Engineer: A glutamate stands out in this site, a negative charge amid the hydrophobic residues of a strand. The target is a DUF5641 domain-containing protein from Trichonephila clavipes, possibly just one domain of it.

Target sequence: MENQLVLLKDLNTKPLDWPMGSILEVFPGSDGLVRVVNVKTSTGILKRAITKVVPLPIPVDPASVEKNI

Starting nanobody: QVQLQESGGGLVQAGGSLRLSCTVSGRIYSYSVMGWFRQAAGKGREFVAAMGVSNGSAYHTDSVKGRFTISKDSAKNTMYLQMNSLKPEDTAVYYCAHGGFVYNLRDEAQYNNWGQGTQVTVSS

Folding the sequences together gives this model.
């Protein structure tokens, strides 16, 4: 099972300083668009606008857990 | 690798009900989206309904609101589409679909895995 790894965008810092996290959950809006996601970081779970996360191209957290739907 | 298998299609009279099932095997993510699409003869495939796997938040296209309900049974690893008050216009091949990171639930291109489809035919 693979979690989607992301960087948390911070306009006050350089991209190399952006913290990493894993997407845990998406929140579809009433119009079928996801605008908000929950991201797990080393310090906890953060709710973030989808525009403030940058997906990483390799989907590899080997600690990922299989999930039933 | 995610594999999807639909079942429950068939012939039903207008006004009747039918429940489609989609059994999921393989690995999925907590942020995955599962959905139903349909394709009538001679037409493009269109969105019907979808839900977020972890929270069950659902979205239905307007033409099926109040008649169709997407749901799941996590213990059976199965997604359902309950179809009530069926109309001849609902006649189509119904597909279940899975996407790992889907932010536009209506966009079929964002879904990575598809079932083979099951035919639903609604007679007048």
């Amino acid at each position: 099972m693979e979690n989607q790894l992301v960087l948390l965008k911070d306009l006050n810092t350089k991209p190399l300083d952006w913290p990493m996290g894993s997407i845990l959950e998406v929140f579809p809006g009433s119009d079928g668009l996801v605008r908000v996601v929950n991201v797990k970081t080393s310090t906890g779970i953060l709710k973030r606008a989808i525009t403030k996360v940058v997906p990483l191209p390799i989907p590899v957290d080997p600690a990922s857990v299989e999930k039933n739907i | 690798q995610v594999q999807l298998q639909e079942s429950g299609g068939g012939l039903v009279q207008a006004g009747g009900s039918l429940r489609l099932s989609c059994t999921v095997s393989g690995r999925i993510y907590s942020y995955s989206v599962m959905g139903w699409f349909r394709q009538a003869a001679g037409k493009g495939r269109e969105f019907v309904a979808a839900m977020g796997v972890s929270n069950g938040s659902a979205y239905h296209t307007d033409s099926v609101k109040g008649r169709f309900t997407i749901s799941k049974d996590s213990a059976k690893n199965t997604m359902y589409l309950q179809m009530n008050s069926l109309k001849p216009e609902d006649t189509a091949v119904y597909y279940c679909a899975h996407g790992g990171f889907v932010y536009n639930l209506r966009d079929e291109a964002q879904y990575n895995n598809w079932g083979q489809g099951t035919q639903v035919t609604v007679s007048s």

Analyst: That glutamate is the target's E25. Numbering is sequential along each chain, with no antibody scheme. All structures and binding changes here are computed, not measured.

Engineer: Call the best design so far the template. Replaced residues are the nanobody's, and their partners are the target's. The first trial is Y29->K + S54->N + N104->Y. Y29 in CDR1 hydrogen-bonds to E2, S54 in CDR2 grazes E25, and N104 in CDR3 rests on L33. Does this at least match the template?

Analyst: No, predicted binding falls short. No reliable pose emerges to show why.

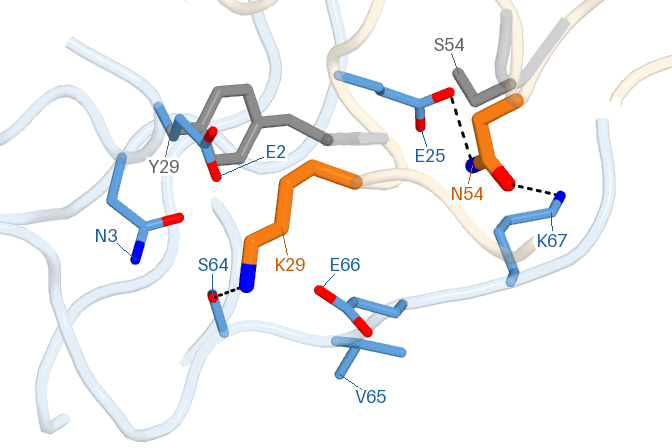
Y29->K + S54->N near target E2 and E25, with old side chains gray, new ones orange and target residues blue. These views use one predicted model apiece and draw its polar contacts as dashes; some don't hold up in repeat predictions, and the text doesn't count them.

Engineer: Does R27->Y + Y29->K + Y59->K affect binding? R27 touches E66, Y29 holds E2, and Y59 in CDR2 covers target S30, D31 and G32.

Analyst: Yes, modelled binding weakens, and the pose is uncertain. Losing two aromatic contacts may contribute.

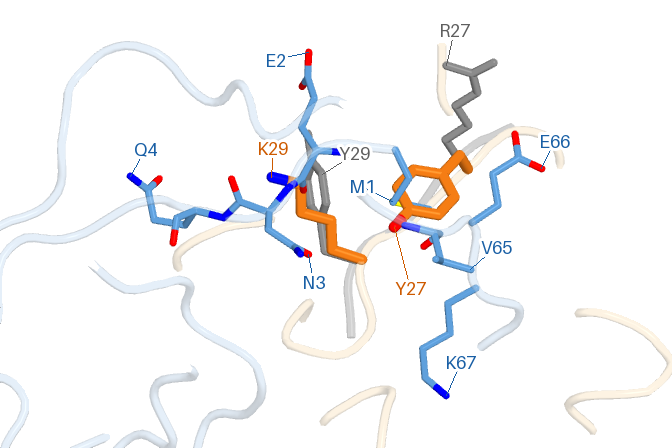
R27->Y + Y29->K near target E2 and E66.

Engineer: Should I prioritize Y29->S + F101->I + N104->S? Y29 meets E2, N104 meets L33, and F101 in CDR3 lies against I23, V26 and I50.

Analyst: No, predicted binding falls. Without a dependable pose, the cause stays open.

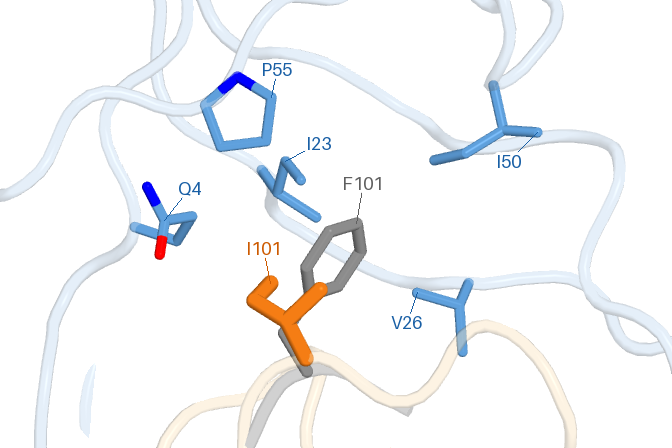
F101->I near target I23, V26 and I50.

Engineer: Is the target bound less tightly after Y29->S + Y31->H? Y29 holds E2, while Y31 touches N3, Q4, I23 and E25 and bonds to Q4's backbone.

Analyst: No, far more tightly in the prediction, so this becomes the template. S29 only brushes the target. H31 keeps the tyrosine's contacts and adds a backbone-to-backbone hydrogen bond with L24, while binder S30 gains a bond to N3. Smaller side chains may let CDR1 settle closer, though neither replacement is tested alone.

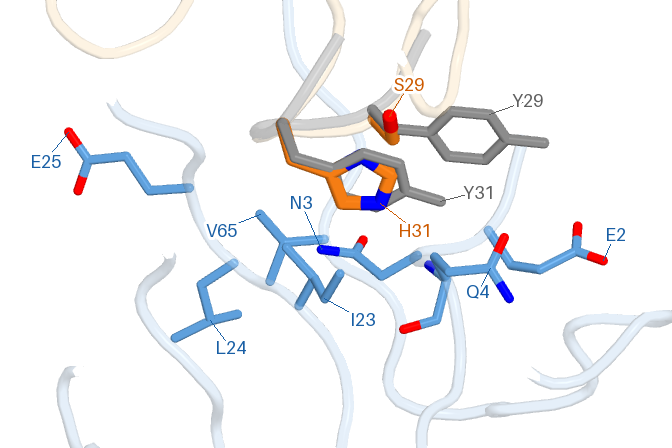
Y29->S + Y31->H near target E2, Q4 and L24.

Engineer: Gain, loss or no change from G52->K + Y59->I + L105->M? G52 in CDR2 grazes P28, Y59 covers target S30 to G32, and L105 in CDR3 touches P28 and pairs backbones with G32.

Analyst: A large predicted loss, with no trustworthy pose. Lysine may be too long for the glycine's space.

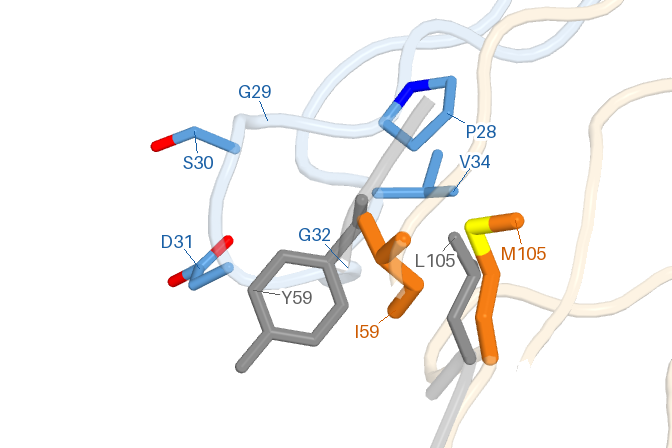
Y59->I + L105->M near target P28, D31 and G32.

Engineer: What would you expect from G52->S + S57->Y + F101->P? G52 grazes P28, S57 in CDR2 rests on it, and F101 now touches Q4, I23, I50 and P55.

Analyst: Expect stronger binding, probably, and all three carry forward. S52 bonds to V26's backbone, Y57 lies on F27 and P28, and binder S54 gains a bond to E25. P101 keeps only Q4, but binder Y103 now reaches I23. CDR2's improved fit plausibly outweighs the lost phenylalanine contacts.

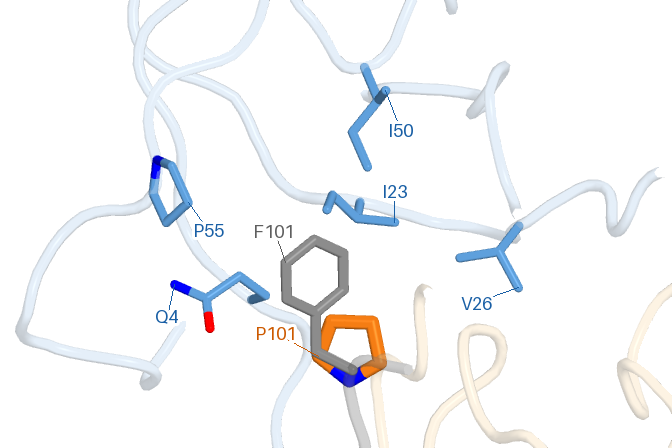
F101->P near target Q4, I23 and I50.

Engineer: Does R27->T + L105->F + E108->R meet the template's standard? R27 touches E66 and K67 and bonds to E66's backbone, L105 sits on P28 and G32, and E108 in CDR3 has no steady partner.

Analyst: Yes, it surpasses it in the model and becomes the template. The pose shifts. F105 keeps the leucine's contacts and adds V26 and V34, T27 just brushes M1, and R108 has no steady partner. Fuller coverage of the hydrophobic patch is a likely reason, though unproven.

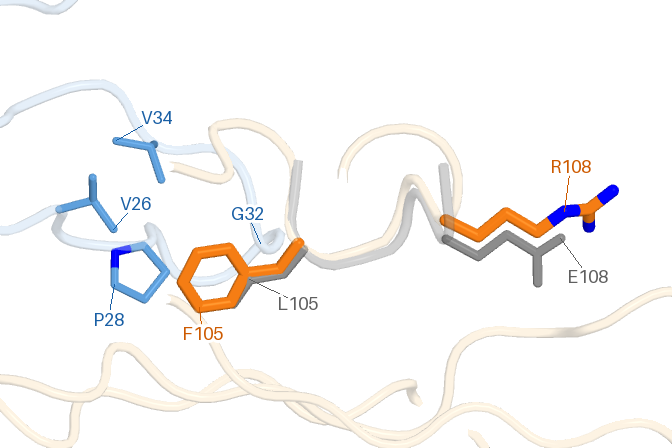
L105->F + E108->R, with target V26, P28, G32 and V34.

Engineer: Does Y57->F + Y103->H + N104->F change anything? Y57 covers F27 and P28, and N104 touches L33. Y103 in CDR3 lies on I23, V34 and I50 and pairs backbones with V34.

Analyst: Yes, predicted binding weakens sharply, leaving no clear pose. Histidine may suit that hydrophobic surface poorly.

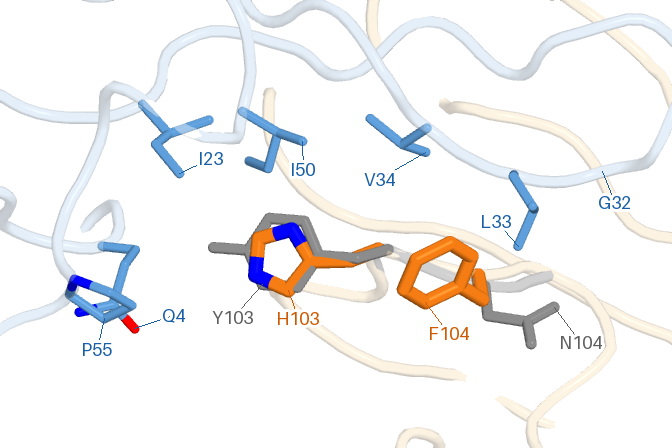
Y103->H + N104->F near target I23, L33 and I50.

Engineer: Is T27->G + Y103->N worth prioritizing? T27 brushes M1, and Y103 covers I23, V34 and I50.

Analyst: No, computed binding drops. G27 skims E66 and K67. N103 keeps the backbone bond to V34 but loses all the ring's packing, suggesting that the bond cannot substitute for hydrophobic contact.

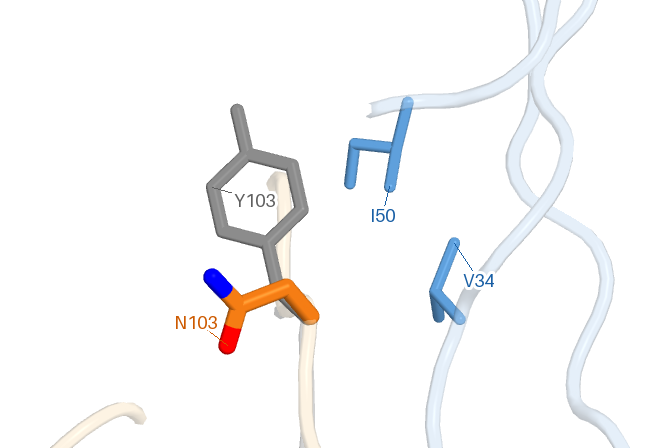
Y103->N near target V34 and I50.

Engineer: Would Y57->F + Y103->I + N104->T loosen binding? The old residues cover F27 and P28, the patch around V34, and L33, respectively.

Analyst: Yes, greatly, by prediction, and the pose is unresolved. Hydrophobicity alone may not suffice at 103, but Y57->F also appears in both large losses involving these positions.

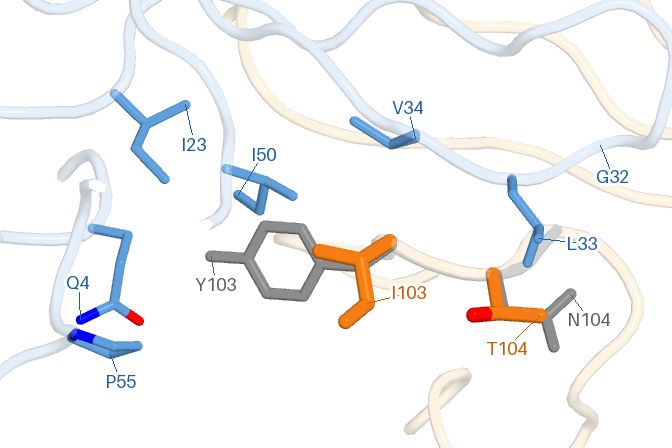
Y103->I + N104->T near target L33, V34 and I50.

Engineer: Gain, loss or neither from T27->R + S29->L + H31->Y? T27 and S29 lie by M1, and H31 touches N3, Q4 and I23 and bonds to the Q4 and L24 backbones.

Analyst: A predicted loss. R27 and L29 lie by E2, and Y31 keeps the histidine's contacts, so the L24 bond doesn't require histidine. However, binder S30 loses N3 and binder Y57 loses F27. Extra bulk in CDR1 may disturb the fit.

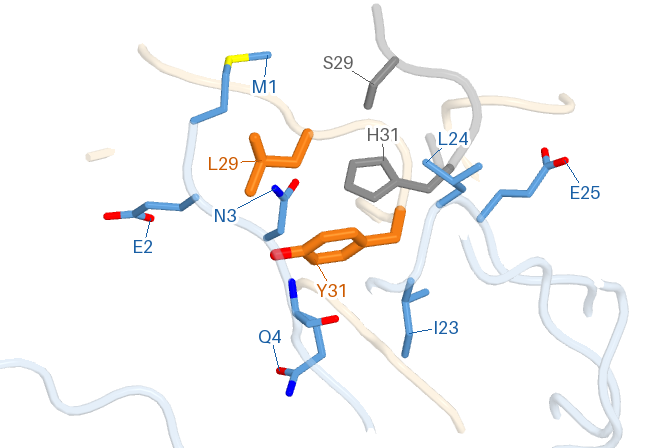
S29->L + H31->Y near target E2, Q4 and L24.

Engineer: What should I expect from T27->F + S30->N + P101->T? T27 brushes M1, binder S30 bonds to N3 and L24's backbone, and P101 touches Q4.

Analyst: Expect weaker binding, likely. F27 reaches E66, and T101 hardly meets Q4. N30 still bonds to L24, but holds N3 through its own backbone. The contacts give no clear explanation.

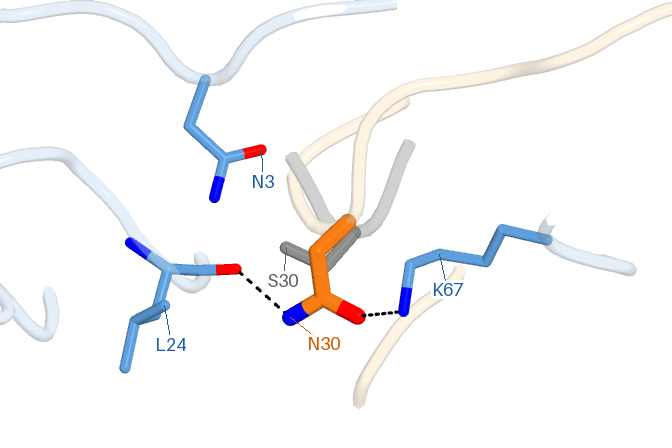
S30->N near target N3, L24 and K67.

Engineer: Does S52->F + V102->I keep up with the template? S52 bonds to V26's backbone, and V102 in CDR3 skims V26 and V34.

Analyst: No, it falls far short in the prediction, with no convincing pose. Phenylalanine cannot make serine's side-chain bond and may crowd the strand.

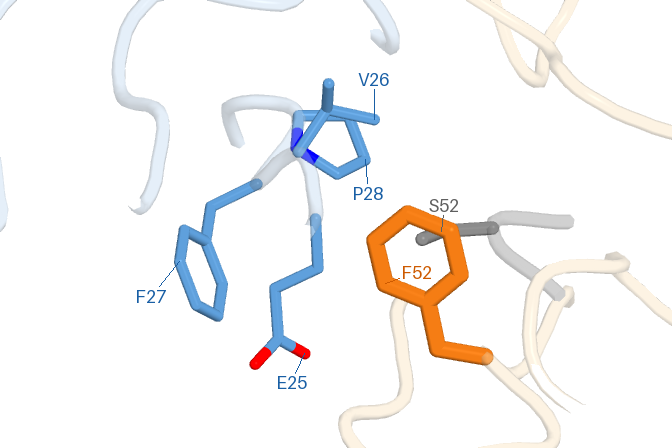
S52->F near target V26, F27 and P28.

Engineer: Does S30->G + S54->D matter for binding? Binder S30 bonds to N3 and L24, and S54 to E25.

Analyst: Yes, modelled binding weakens greatly. G30 loses both bonds. D54 forms a salt bridge with K67 but puts a negative charge beside E25. Lost bonds and repulsion could both contribute.

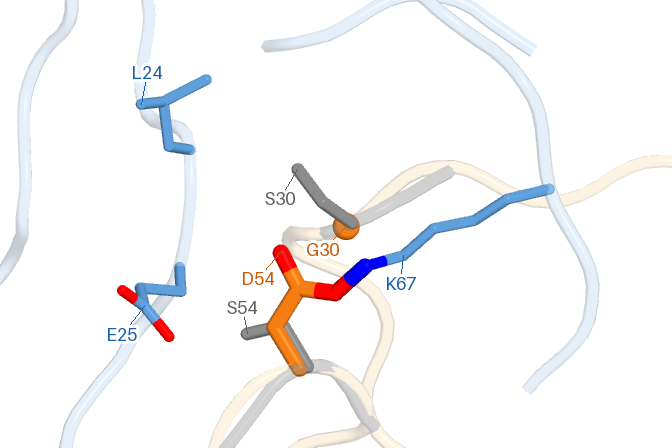
S30->G + S54->D near target L24, E25 and K67.

Engineer: Should S30->H + Y103->F + F105->I get priority? Binder S30 holds N3 and L24, Y103 covers I23, V34 and I50, and F105 spans V26, P28, G32 and V34.

Analyst: No, predicted binding falls steeply and the pose is unreliable. With three contact residues changed, the mild-looking Y103->F cannot be judged separately.

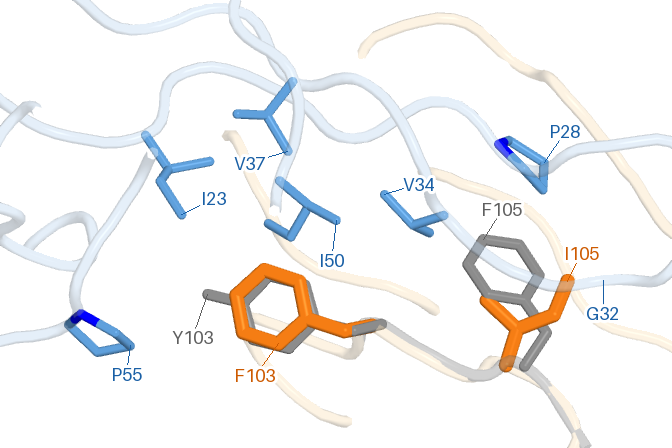
Y103->F + F105->I near target I23, P28 and V34.

Engineer: Is the target held less tightly after S30->R + P101->L + N104->D? Binder S30 bonds to N3 and L24, P101 touches Q4, and N104 touches L33.

Analyst: Yes, the prediction is looser binding. L101 and D104 keep those partners. R30 rests against L24 and E66 without either hydrogen bond, and binder Y103 loses I23. Those losses may explain it.

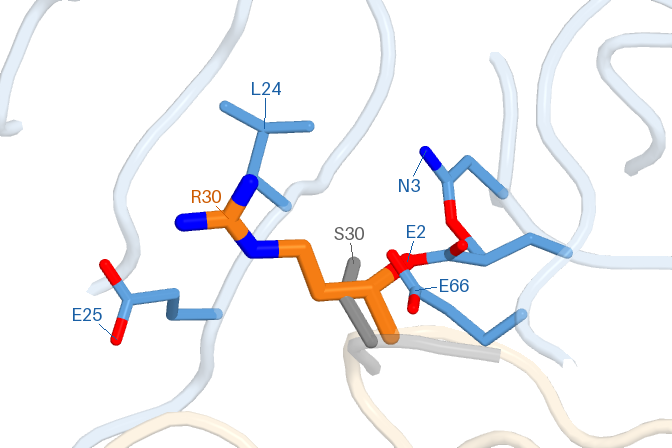
S30->R near target N3, L24 and E66.

Engineer: Gain, loss or no change with S30->Y + Y57->D + V102->Y? Binder S30 holds N3 and L24, Y57 covers F27 and P28, and V102 skims V26 and V34.

Analyst: A large computed loss, without a settled pose. Aspartate is probably a poor partner for the nonpolar F27 and P28.

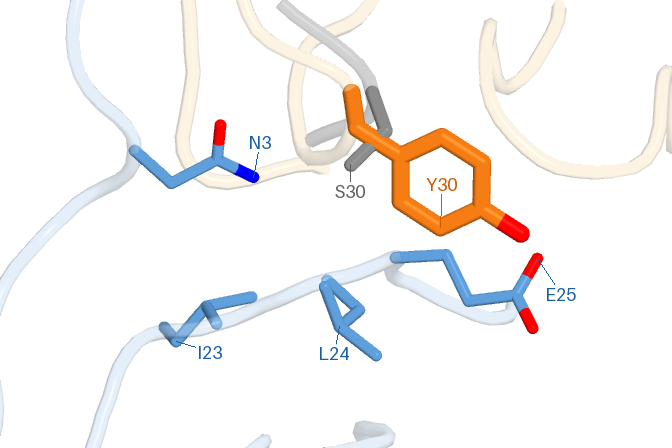
S30->Y near target N3 and L24.

Engineer: What would you expect of S30->L + N55->Y + F105->H? Binder S30 holds N3 and L24, and F105 spans the V26 patch. N55 in CDR2 bonds to E25 and V26's backbone and touches F27.

Analyst: Expect much weaker binding. No credible pose emerges, but the larger residues at 30 and 55 may disrupt the hydrogen bonds along the strand.

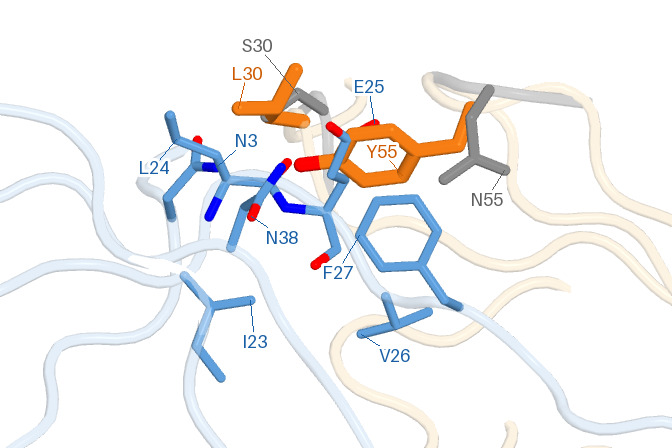
S30->L + N55->Y near target L24, E25 and V26.

Engineer: Does T27->V + S52->N + Y103->R equal the template or better it? T27 brushes M1, S52 bonds to V26, and Y103 covers I23, V34 and I50.

Analyst: No, predicted binding is far weaker and the pose is doubtful. Arginine would bring charge to a hydrophobic patch, which may be costly.

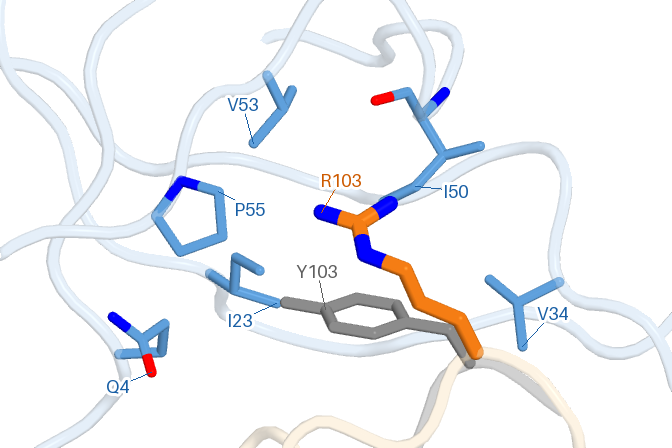
Y103->R near target I23, V34 and I50.

Engineer: Which design comes out best overall?

Analyst: The one carrying Y29->S + Y31->H, then G52->S + S57->Y + F101->P, then R27->T + L105->F + E108->R. Its predicted binding is far stronger than the starting design's, and its interface is modelled with confidence.

Final sequence: QVQLQESGGGLVQAGGSLRLSCTVSGTISSHSVMGWFRQAAGKGREFVAAMSVSNGYAYHTDSVKGRFTISKDSAKNTMYLQMNSLKPEDTAVYYCAHGGPVYNFRDRAQYNNWGQGTQVTVSS

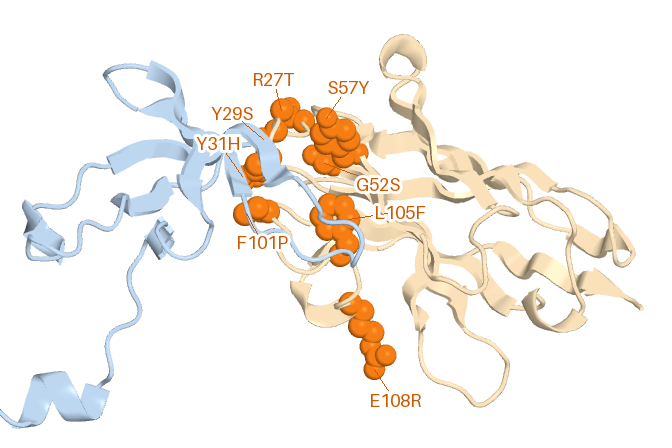
The whole final complex, target pale blue and binder pale orange, with side chains that differ from the start as orange spheres.

Engineer: So what does this target want from a binder?

Analyst: The predictions favor compact polar side chains along the target's L24 to V26 strand. That means binder S30 and H31 beside N3, Q4 and L24, and binder S52, S54 and N55 bonding to E25 or V26's backbone, with a small residue at 29.

They favor aromatic rings on the neighboring surfaces: binder Y57 on F27 and P28, Y59 on the loop around D31, Y103 on I23, V34 and I50, and F105 on V26, P28 and V34. The last two also pair backbones with V34 and G32, respectively.

They disfavor negative charge beside E25, bulk at binder positions 30 and 52, and giving up the tyrosine at 103. Every trial combines replacements, so these preferences for single positions remain inferences.